The surface that this 76-residue minibinder covered on its target, a bacterial ASCH domain-containing protein, combined nonpolar patches of leucine, proline and isoleucine with several lysines and an arginine. All structures and binding effects described here were computed, and it would take experiments to confirm them.

Target sequence: MEHKMKLLPEPFELIKTRKKVIEVRLNDEKRQKIKIGDTIVFSKLPDLNEKLRVKVVGLLHYETFEQLYRDIPFKYFGREGKTLEWMLESTYKIYTREQERKYGVLGIRIELLE

Starting binder: MSIEELAKKLMAKYLPDFLKKKNPKEPVLVYEDSEGNKGYLYRDEDDNTAYLIIVTPDGEAYVFPAKQYFSEEELQ

Backbone model:
């Protein structure tokens, strides 16, 4: 199955250059449909012209972003050298604590397709 | 003017009306200058966060989440 997702410019470039191999999202209703072996097409914000195709090779479920960040080395997110505080502050500029509590967190392991 | 100052001006000018729109699923170009800088407003349907994204002519992108600059009441 193919899923379509949008990425802000920096995480898009991190995936494109293979520095980021795990995408992190809320495990909302749309993400709950993702299965291992599925394809994701990422479009680069803001013009949506650049695209990347990836294969889902793993799914990692957590209750909170902090649990995920404590369990996985930050290099897998393309964030080597960042502190836990930095990661959490950056995360909560996008998501709320209420959303986190409602949905939980999904780490999506990806592998670039041509 | 710095990119941060430009971002604050664009958000103050355009964000209130942008948030009233019913279906801003695609980014909306709200600014372009003679130097080639472009400013876009975007509201993500999945996380419901609004962003101002400024792209400079060299291809660099600067991202400003609206909630960093406005209270949740203002973003309603």

At the start, binder P27, Y40, Y42, I53 and V55 gathered around the target loop carrying L45 and P46, while binder Y51, A61 and V63 covered target L8 and P9. Binder D47, T49, K67 and Q68 met the target stretch from K93 to Q99, and binder D46 formed salt bridges with target K30 and R31. Each trial changed the best binder so far, called the template.

## Trial 1: K67R

With K67R, the modelled interaction got stronger. The lysine in this binder loop had rested against target K93. Arginine kept that contact, reached target T96 and hydrogen-bonded to the backbone of target I94. Its broad guanidinium group offers more hydrogen-bond donors at the same charge, which may explain the gain, although later templates retained only the K93 contact. R67 was carried forward.

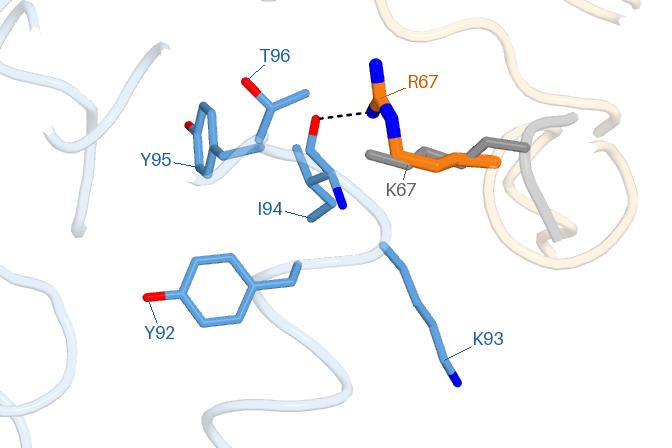
K67R beside target K93, I94 and T96, with the old side chain in gray, the new one in orange and target residues in blue. Throughout, dashed lines are the polar contacts of just the one model drawn; the text goes by what most predictions agree on, which may be fewer bonds.

## Trial 2: T49S

T49S raised the predicted affinity. Threonine, on the binder's third strand, had hydrogen-bonded to the backbone of target I94, whereas serine simply packed against that residue. Elsewhere, binder E45 gained a salt bridge with target K30. Removing a methyl group may have let the binder settle differently, enough to outweigh the lost hydrogen bond. S49 joined the template.

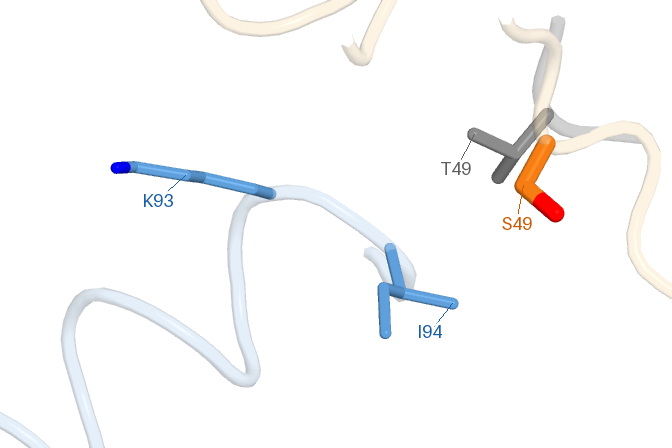
T49S next to target K93 and I94.

## Trial 3: E26D

E26D left predicted binding essentially unchanged. The glutamate in this binder loop had only grazed target L48, and aspartate grazed target K6 and L48. Shortening such a peripheral side chain while keeping its charge probably altered little, and the template kept E26.

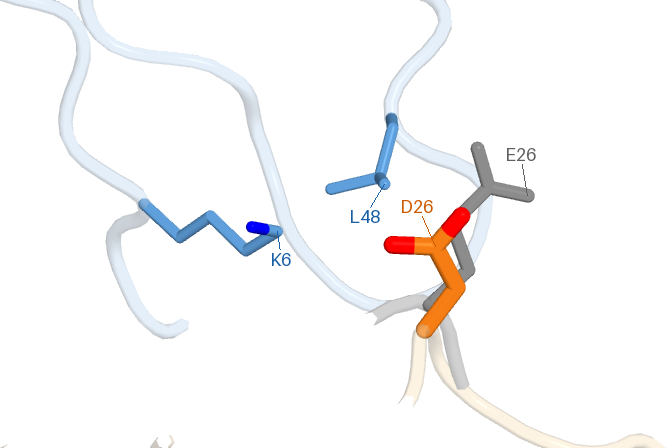
E26D with target K6 and L48.

## Trial 4: Y51L

The Y51L variant was predicted to bind far worse. Tyrosine had extended from the third strand to lie against target L8, but the leucine variant could not be placed reliably on the target. Leucine is hydrophobic too, so the likely problem was losing the reach and flat face of an aromatic ring. Y51 stayed.

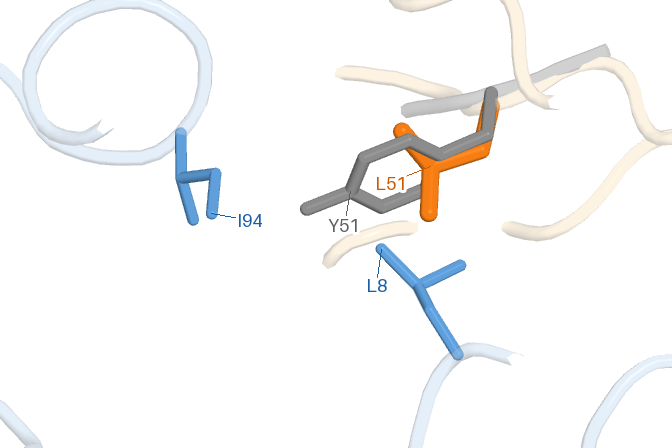
Y51L near target L8 and I94, with the variant laid onto the earlier design's pose.

## Trial 5: P27L, Y40V and D46N

Combining P27L, Y40V and D46N made the modelled interaction much weaker. In the template, binder P27 had touched target L45, P46 and L48, binder Y40 had lain against target P46, and binder D46 had paired with target K30 and R31. No trustworthy binding arrangement emerged for the variant. Disturbed packing, the lost negative charge or both could have been responsible, and none of the changes was kept.

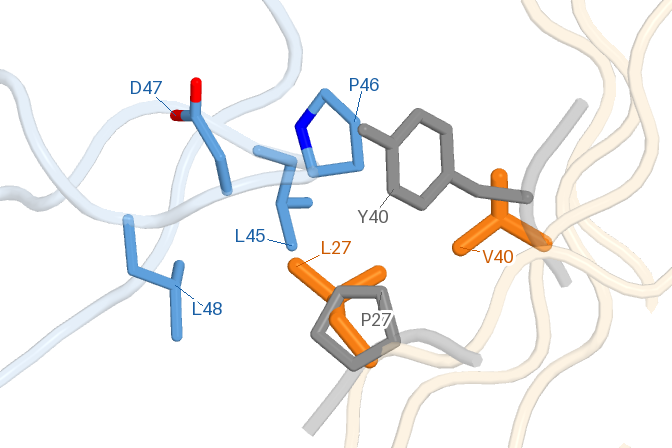
P27L and Y40V beside target L45, P46, D47 and L48.

## Trial 6: M11F, K22P and A61E

After M11F, K22P and A61E, the modelled interface improved. On the fourth strand, glutamate preserved alanine's contact with target P9 and added a salt bridge to target K44. Binder positions 11, in the first helix, and 22, in a loop, had no consistent target contact before or after. The new charge pair was the most visible explanation, but the other changes might have helped through the binder's fold. All three entered the template.

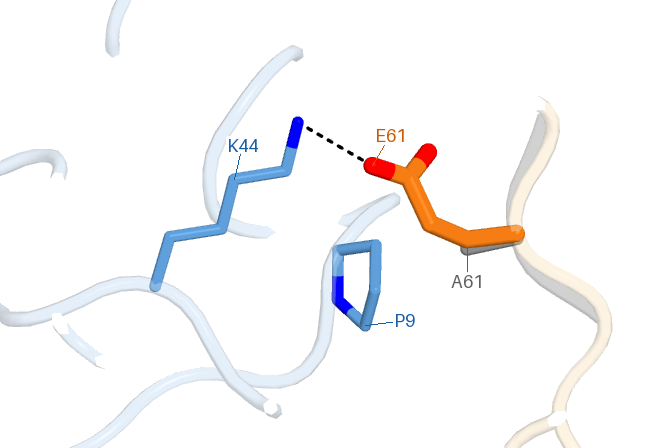
A61E with target P9 and K44.

## Trial 7: K25M, P27T and R67V

Predicted affinity fell sharply with K25M, P27T and R67V. Among these binder loop residues, K25 had only brushed target K6, P27 had sat against target L45 and P46, and R67 against target K93. The variant's placement was too uncertain to read new contacts. Losing proline's rigidity or arginine's reach may have mattered, but the effects could not be separated, and the template stood.

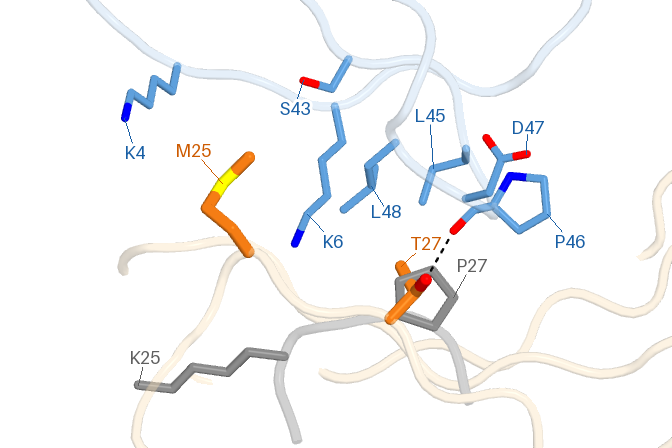
P27T and K25M near target K6, L45, P46 and L48.

## Trial 8: E60K

The E60K variant was expected to bind about as well as the template. Neither side chain at this fourth-strand position made a lasting contact with the target, which probably explains why even a charge reversal was tolerated. The change was not adopted.

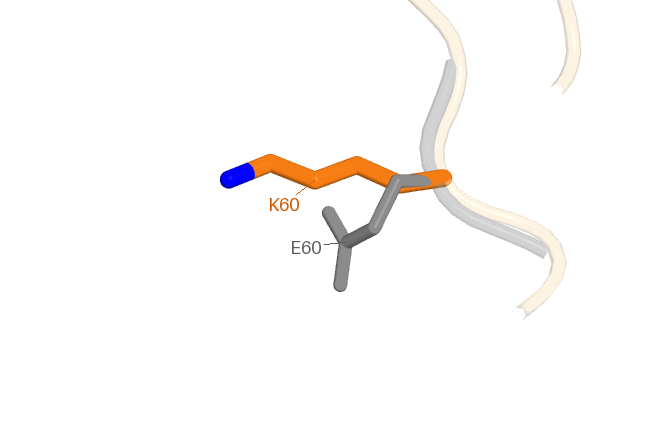
E60K, with no target residue close enough to be drawn.

## Trial 9: Y42E, E45Y and R67L

With Y42E, E45Y and R67L, the modelled interface deteriorated severely. Binder Y42, on the second strand, had covered target K6 and L45, binder E45 had paired with target K30, and binder R67 had leaned on target K93. The variant had no dependable bound position and was dropped. It gave up an aromatic ring, a salt-bridging acid and a long polar side chain together, and any of those losses could have contributed.

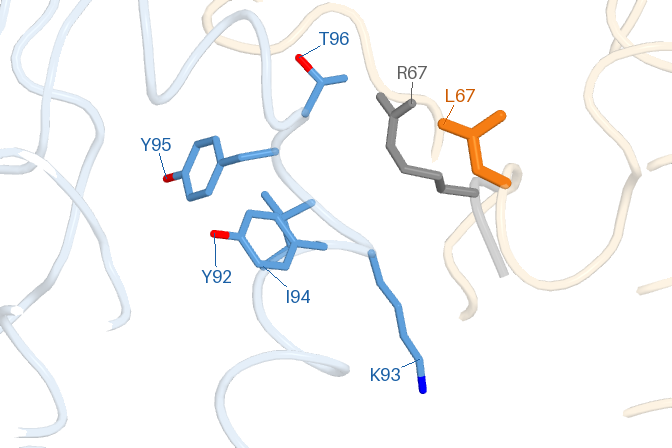
R67L near target Y92 to T96, with the variant superimposed on the earlier design's pose.

## Trial 10: S49T, Y51F and E61H

S49T, Y51F and E61H gave what was expected to be a weaker binder. Threonine still met target I94, and phenylalanine touched both target L8 and I94. Histidine stayed against target P9 but lacked the salt bridge to target K44. Binder D47 also lost its packing against target Y95, and binder Q68 its hydrogen bond to target K93. The missing polar links plausibly outweighed the added packing, though no single change could be blamed. The template was retained.

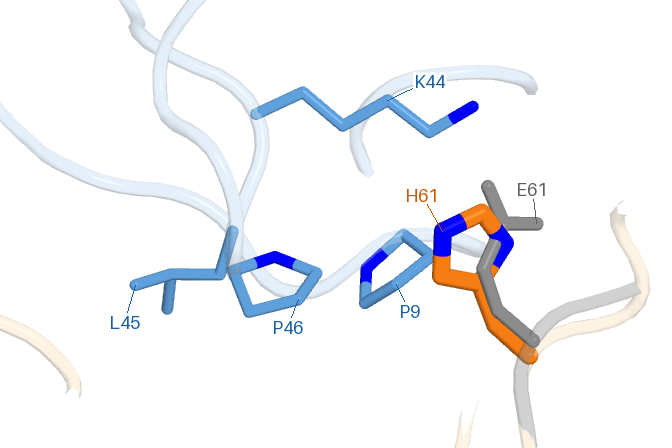
E61H among target P9, K44, L45 and P46.

## Trial 11: S49I

S49I caused a large drop in predicted affinity. Serine had fitted against target I94, whereas isoleucine only skimmed target K93 and I94. Binder Y51 picked up contact with target I94, but binder Q68 lost its hydrogen bond to target K93. A bulky, branched side chain probably kept this region from seating properly despite its hydrophobic neighbour, consistent with the earlier preference for serine over threonine. S49 remained.

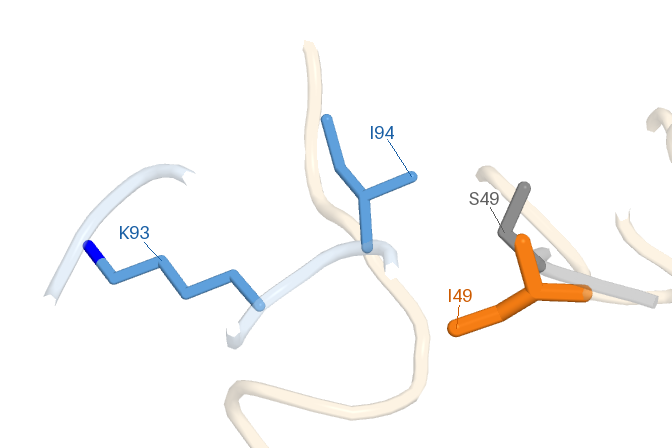
S49I next to target K93 and I94.

## Trial 12: R67D

R67D weakened the modelled interaction. Arginine had packed against target K93, while aspartate made only glancing contact with target Y92 and K93. An acid beside a lysine might look attractive, but no salt bridge appeared, and aspartate was probably too short to replace arginine's packing. The template kept R67.

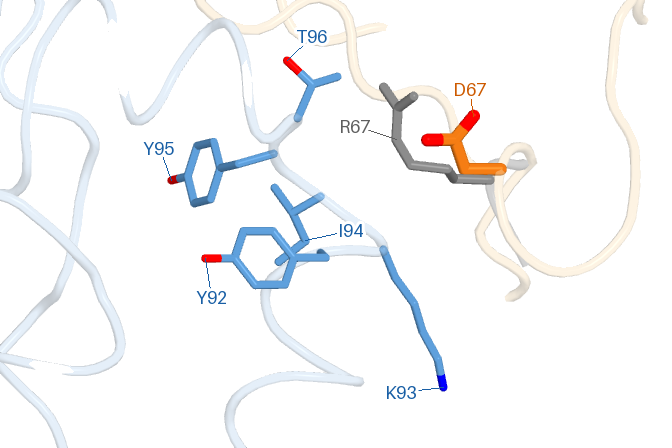
R67D alongside target Y92 to T96.

## Trial 13: P27K, E45F and Q68E

The variant carrying P27K, E45F and Q68E was predicted to bind much worse. These loop changes replaced the proline against target L45 and P46, the acid paired with target K30, and the glutamine hydrogen-bonded to target K93. The complex could not be modelled with confidence, so the new contacts and each change's share of the loss remained unknown. All three were discarded.

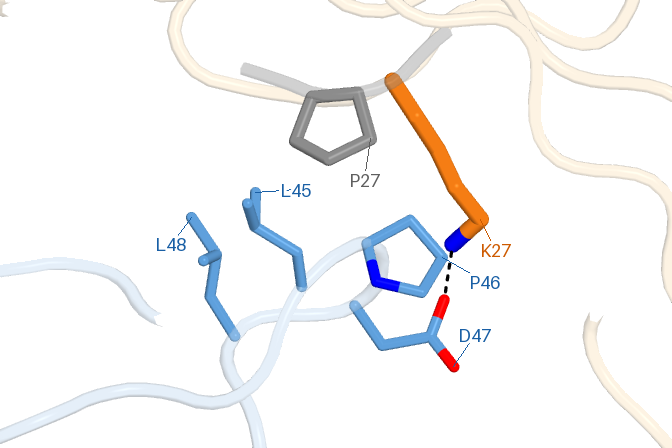
P27K beside target L45, P46, D47 and L48.

## Trial 14: S49G

With S49G, predicted affinity fell. Glycine hardly reached target I94, and a new salt bridge between binder E45 and target K6 did not make up the difference. Taken with threonine and isoleucine, this suggested a narrow size preference: serine supplied some packing without branching, while glycine supplied too little and may also have loosened the strand. Serine was kept.

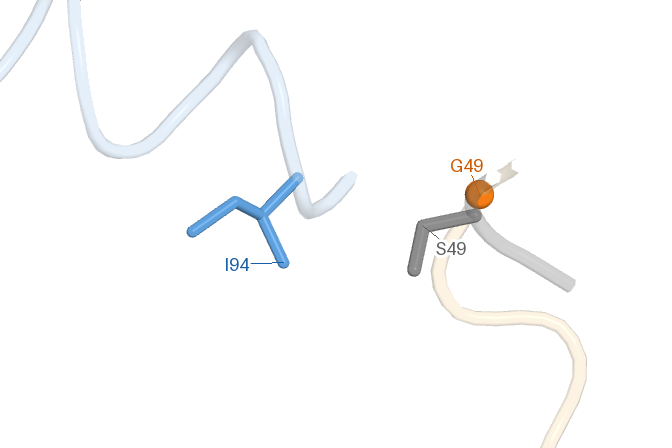
S49G with target I94.

## Trial 15: Y40W, D47A and E61Q

Y40W, D47A and E61Q together made the modelled interface deteriorate greatly. Tryptophan kept the contact with target P46 and added one with the target's own D47. Alanine at binder position 47 preserved both the packing against target Y95 and the backbone hydrogen bond to target Q99. Glutamine still touched target P9 but lost the salt bridge to target K44.

Elsewhere, binder E26 gained contact with target L48, while binder E45 lost its pairing with target K30 and binder S49 its packing against target I94. The lost charge pairs were a plausible cause, though no change was isolated. The template stayed as it was.

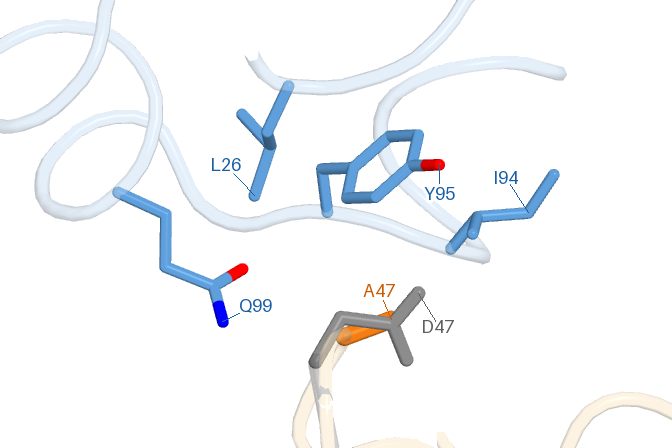
Binder D47A near target L26, I94, Y95 and Q99.

## Trial 16: D46G

The D46G variant was expected to be a far weaker binder. The loop aspartate had formed salt bridges with target K30 and R31 despite lying near the like charge of target D28. Glycine merely brushed D28. Binder K25, Y51 and R67 gained contacts, while binder S49 lost its packing and binder Q68 its hydrogen bond. The salt bridges were apparently worth much more than relief from repulsion, and glycine's flexibility may have added to the cost. D46 was retained.

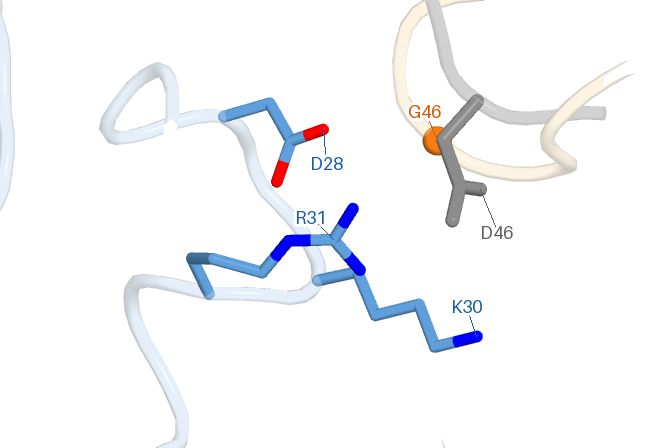
D46G with target D28, K30 and R31.

## Trial 17: R67H

The modelled interaction got weaker with R67H. Histidine scarcely met target K93, where arginine had packed, and neighbouring binder Q68 lost its hydrogen bond to the same lysine. As with aspartate, a shorter side chain seemed unable to span the gap, and the change was rejected.

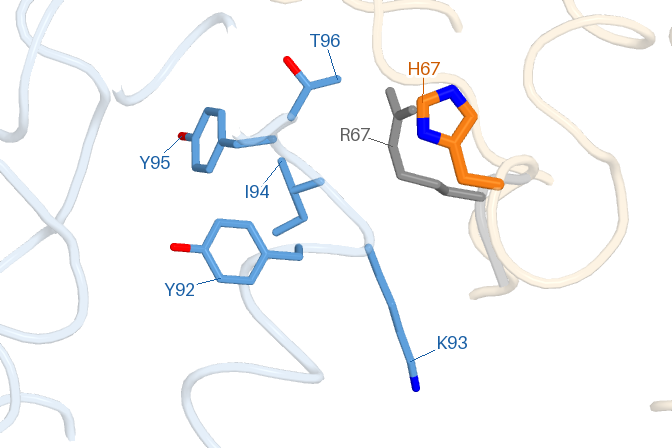
R67H alongside target Y92 to T96.

## The final design

The best design was the template from trial 6, carrying M11F, K22P, T49S, A61E and K67R. It was predicted to bind far better than the starting binder, and its interface was modelled with confidence.

Final binder: MSIEELAKKLFAKYLPDFLKKPNPKEPVLVYEDSEGNKGYLYRDEDDNSAYLIIVTPDGEEYVFPARQYFSEEELQ

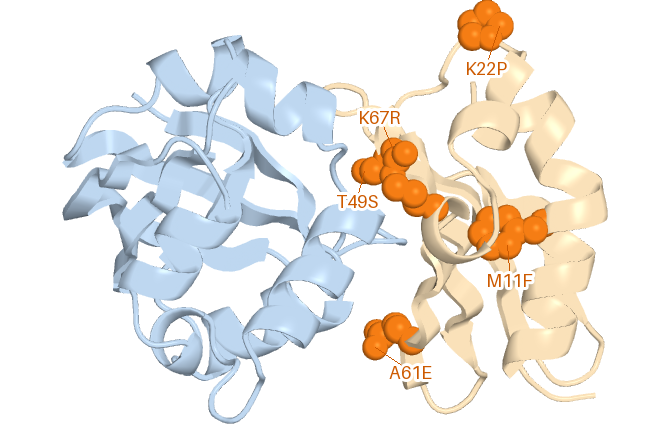
The whole final complex, with the target in pale blue, the binder in pale orange and side chains that differ from the start as orange spheres.

## What this target wants from a binder

The predictions favored nonpolar cover over two target patches: binder P27, Y40, Y42, I53 and V55 around target L45 and P46, and binder Y51 and V63 around target L8 and P9. Position 51 appeared to need an aromatic ring. Every variant lacking P27 was predicted to bind far worse, although each also carried other changes.

They also favored acids facing the target's basic residues. The clearest case was binder D46 against target K30 and R31. Support for binder E61 against target K44, and binder E45 against target K30, was less direct because neither was changed alone. Along target K93 and I94, the preferred binder residues were a small serine at 49 and a long arginine at 67, with Q68 supplying a hydrogen bond.

The models argued against removing those acids, putting leucine at 51, using glycine or a branched residue at 49, or shortening the side chain at 67. The changes tried at peripheral binder positions 26 and 60 made little predicted difference.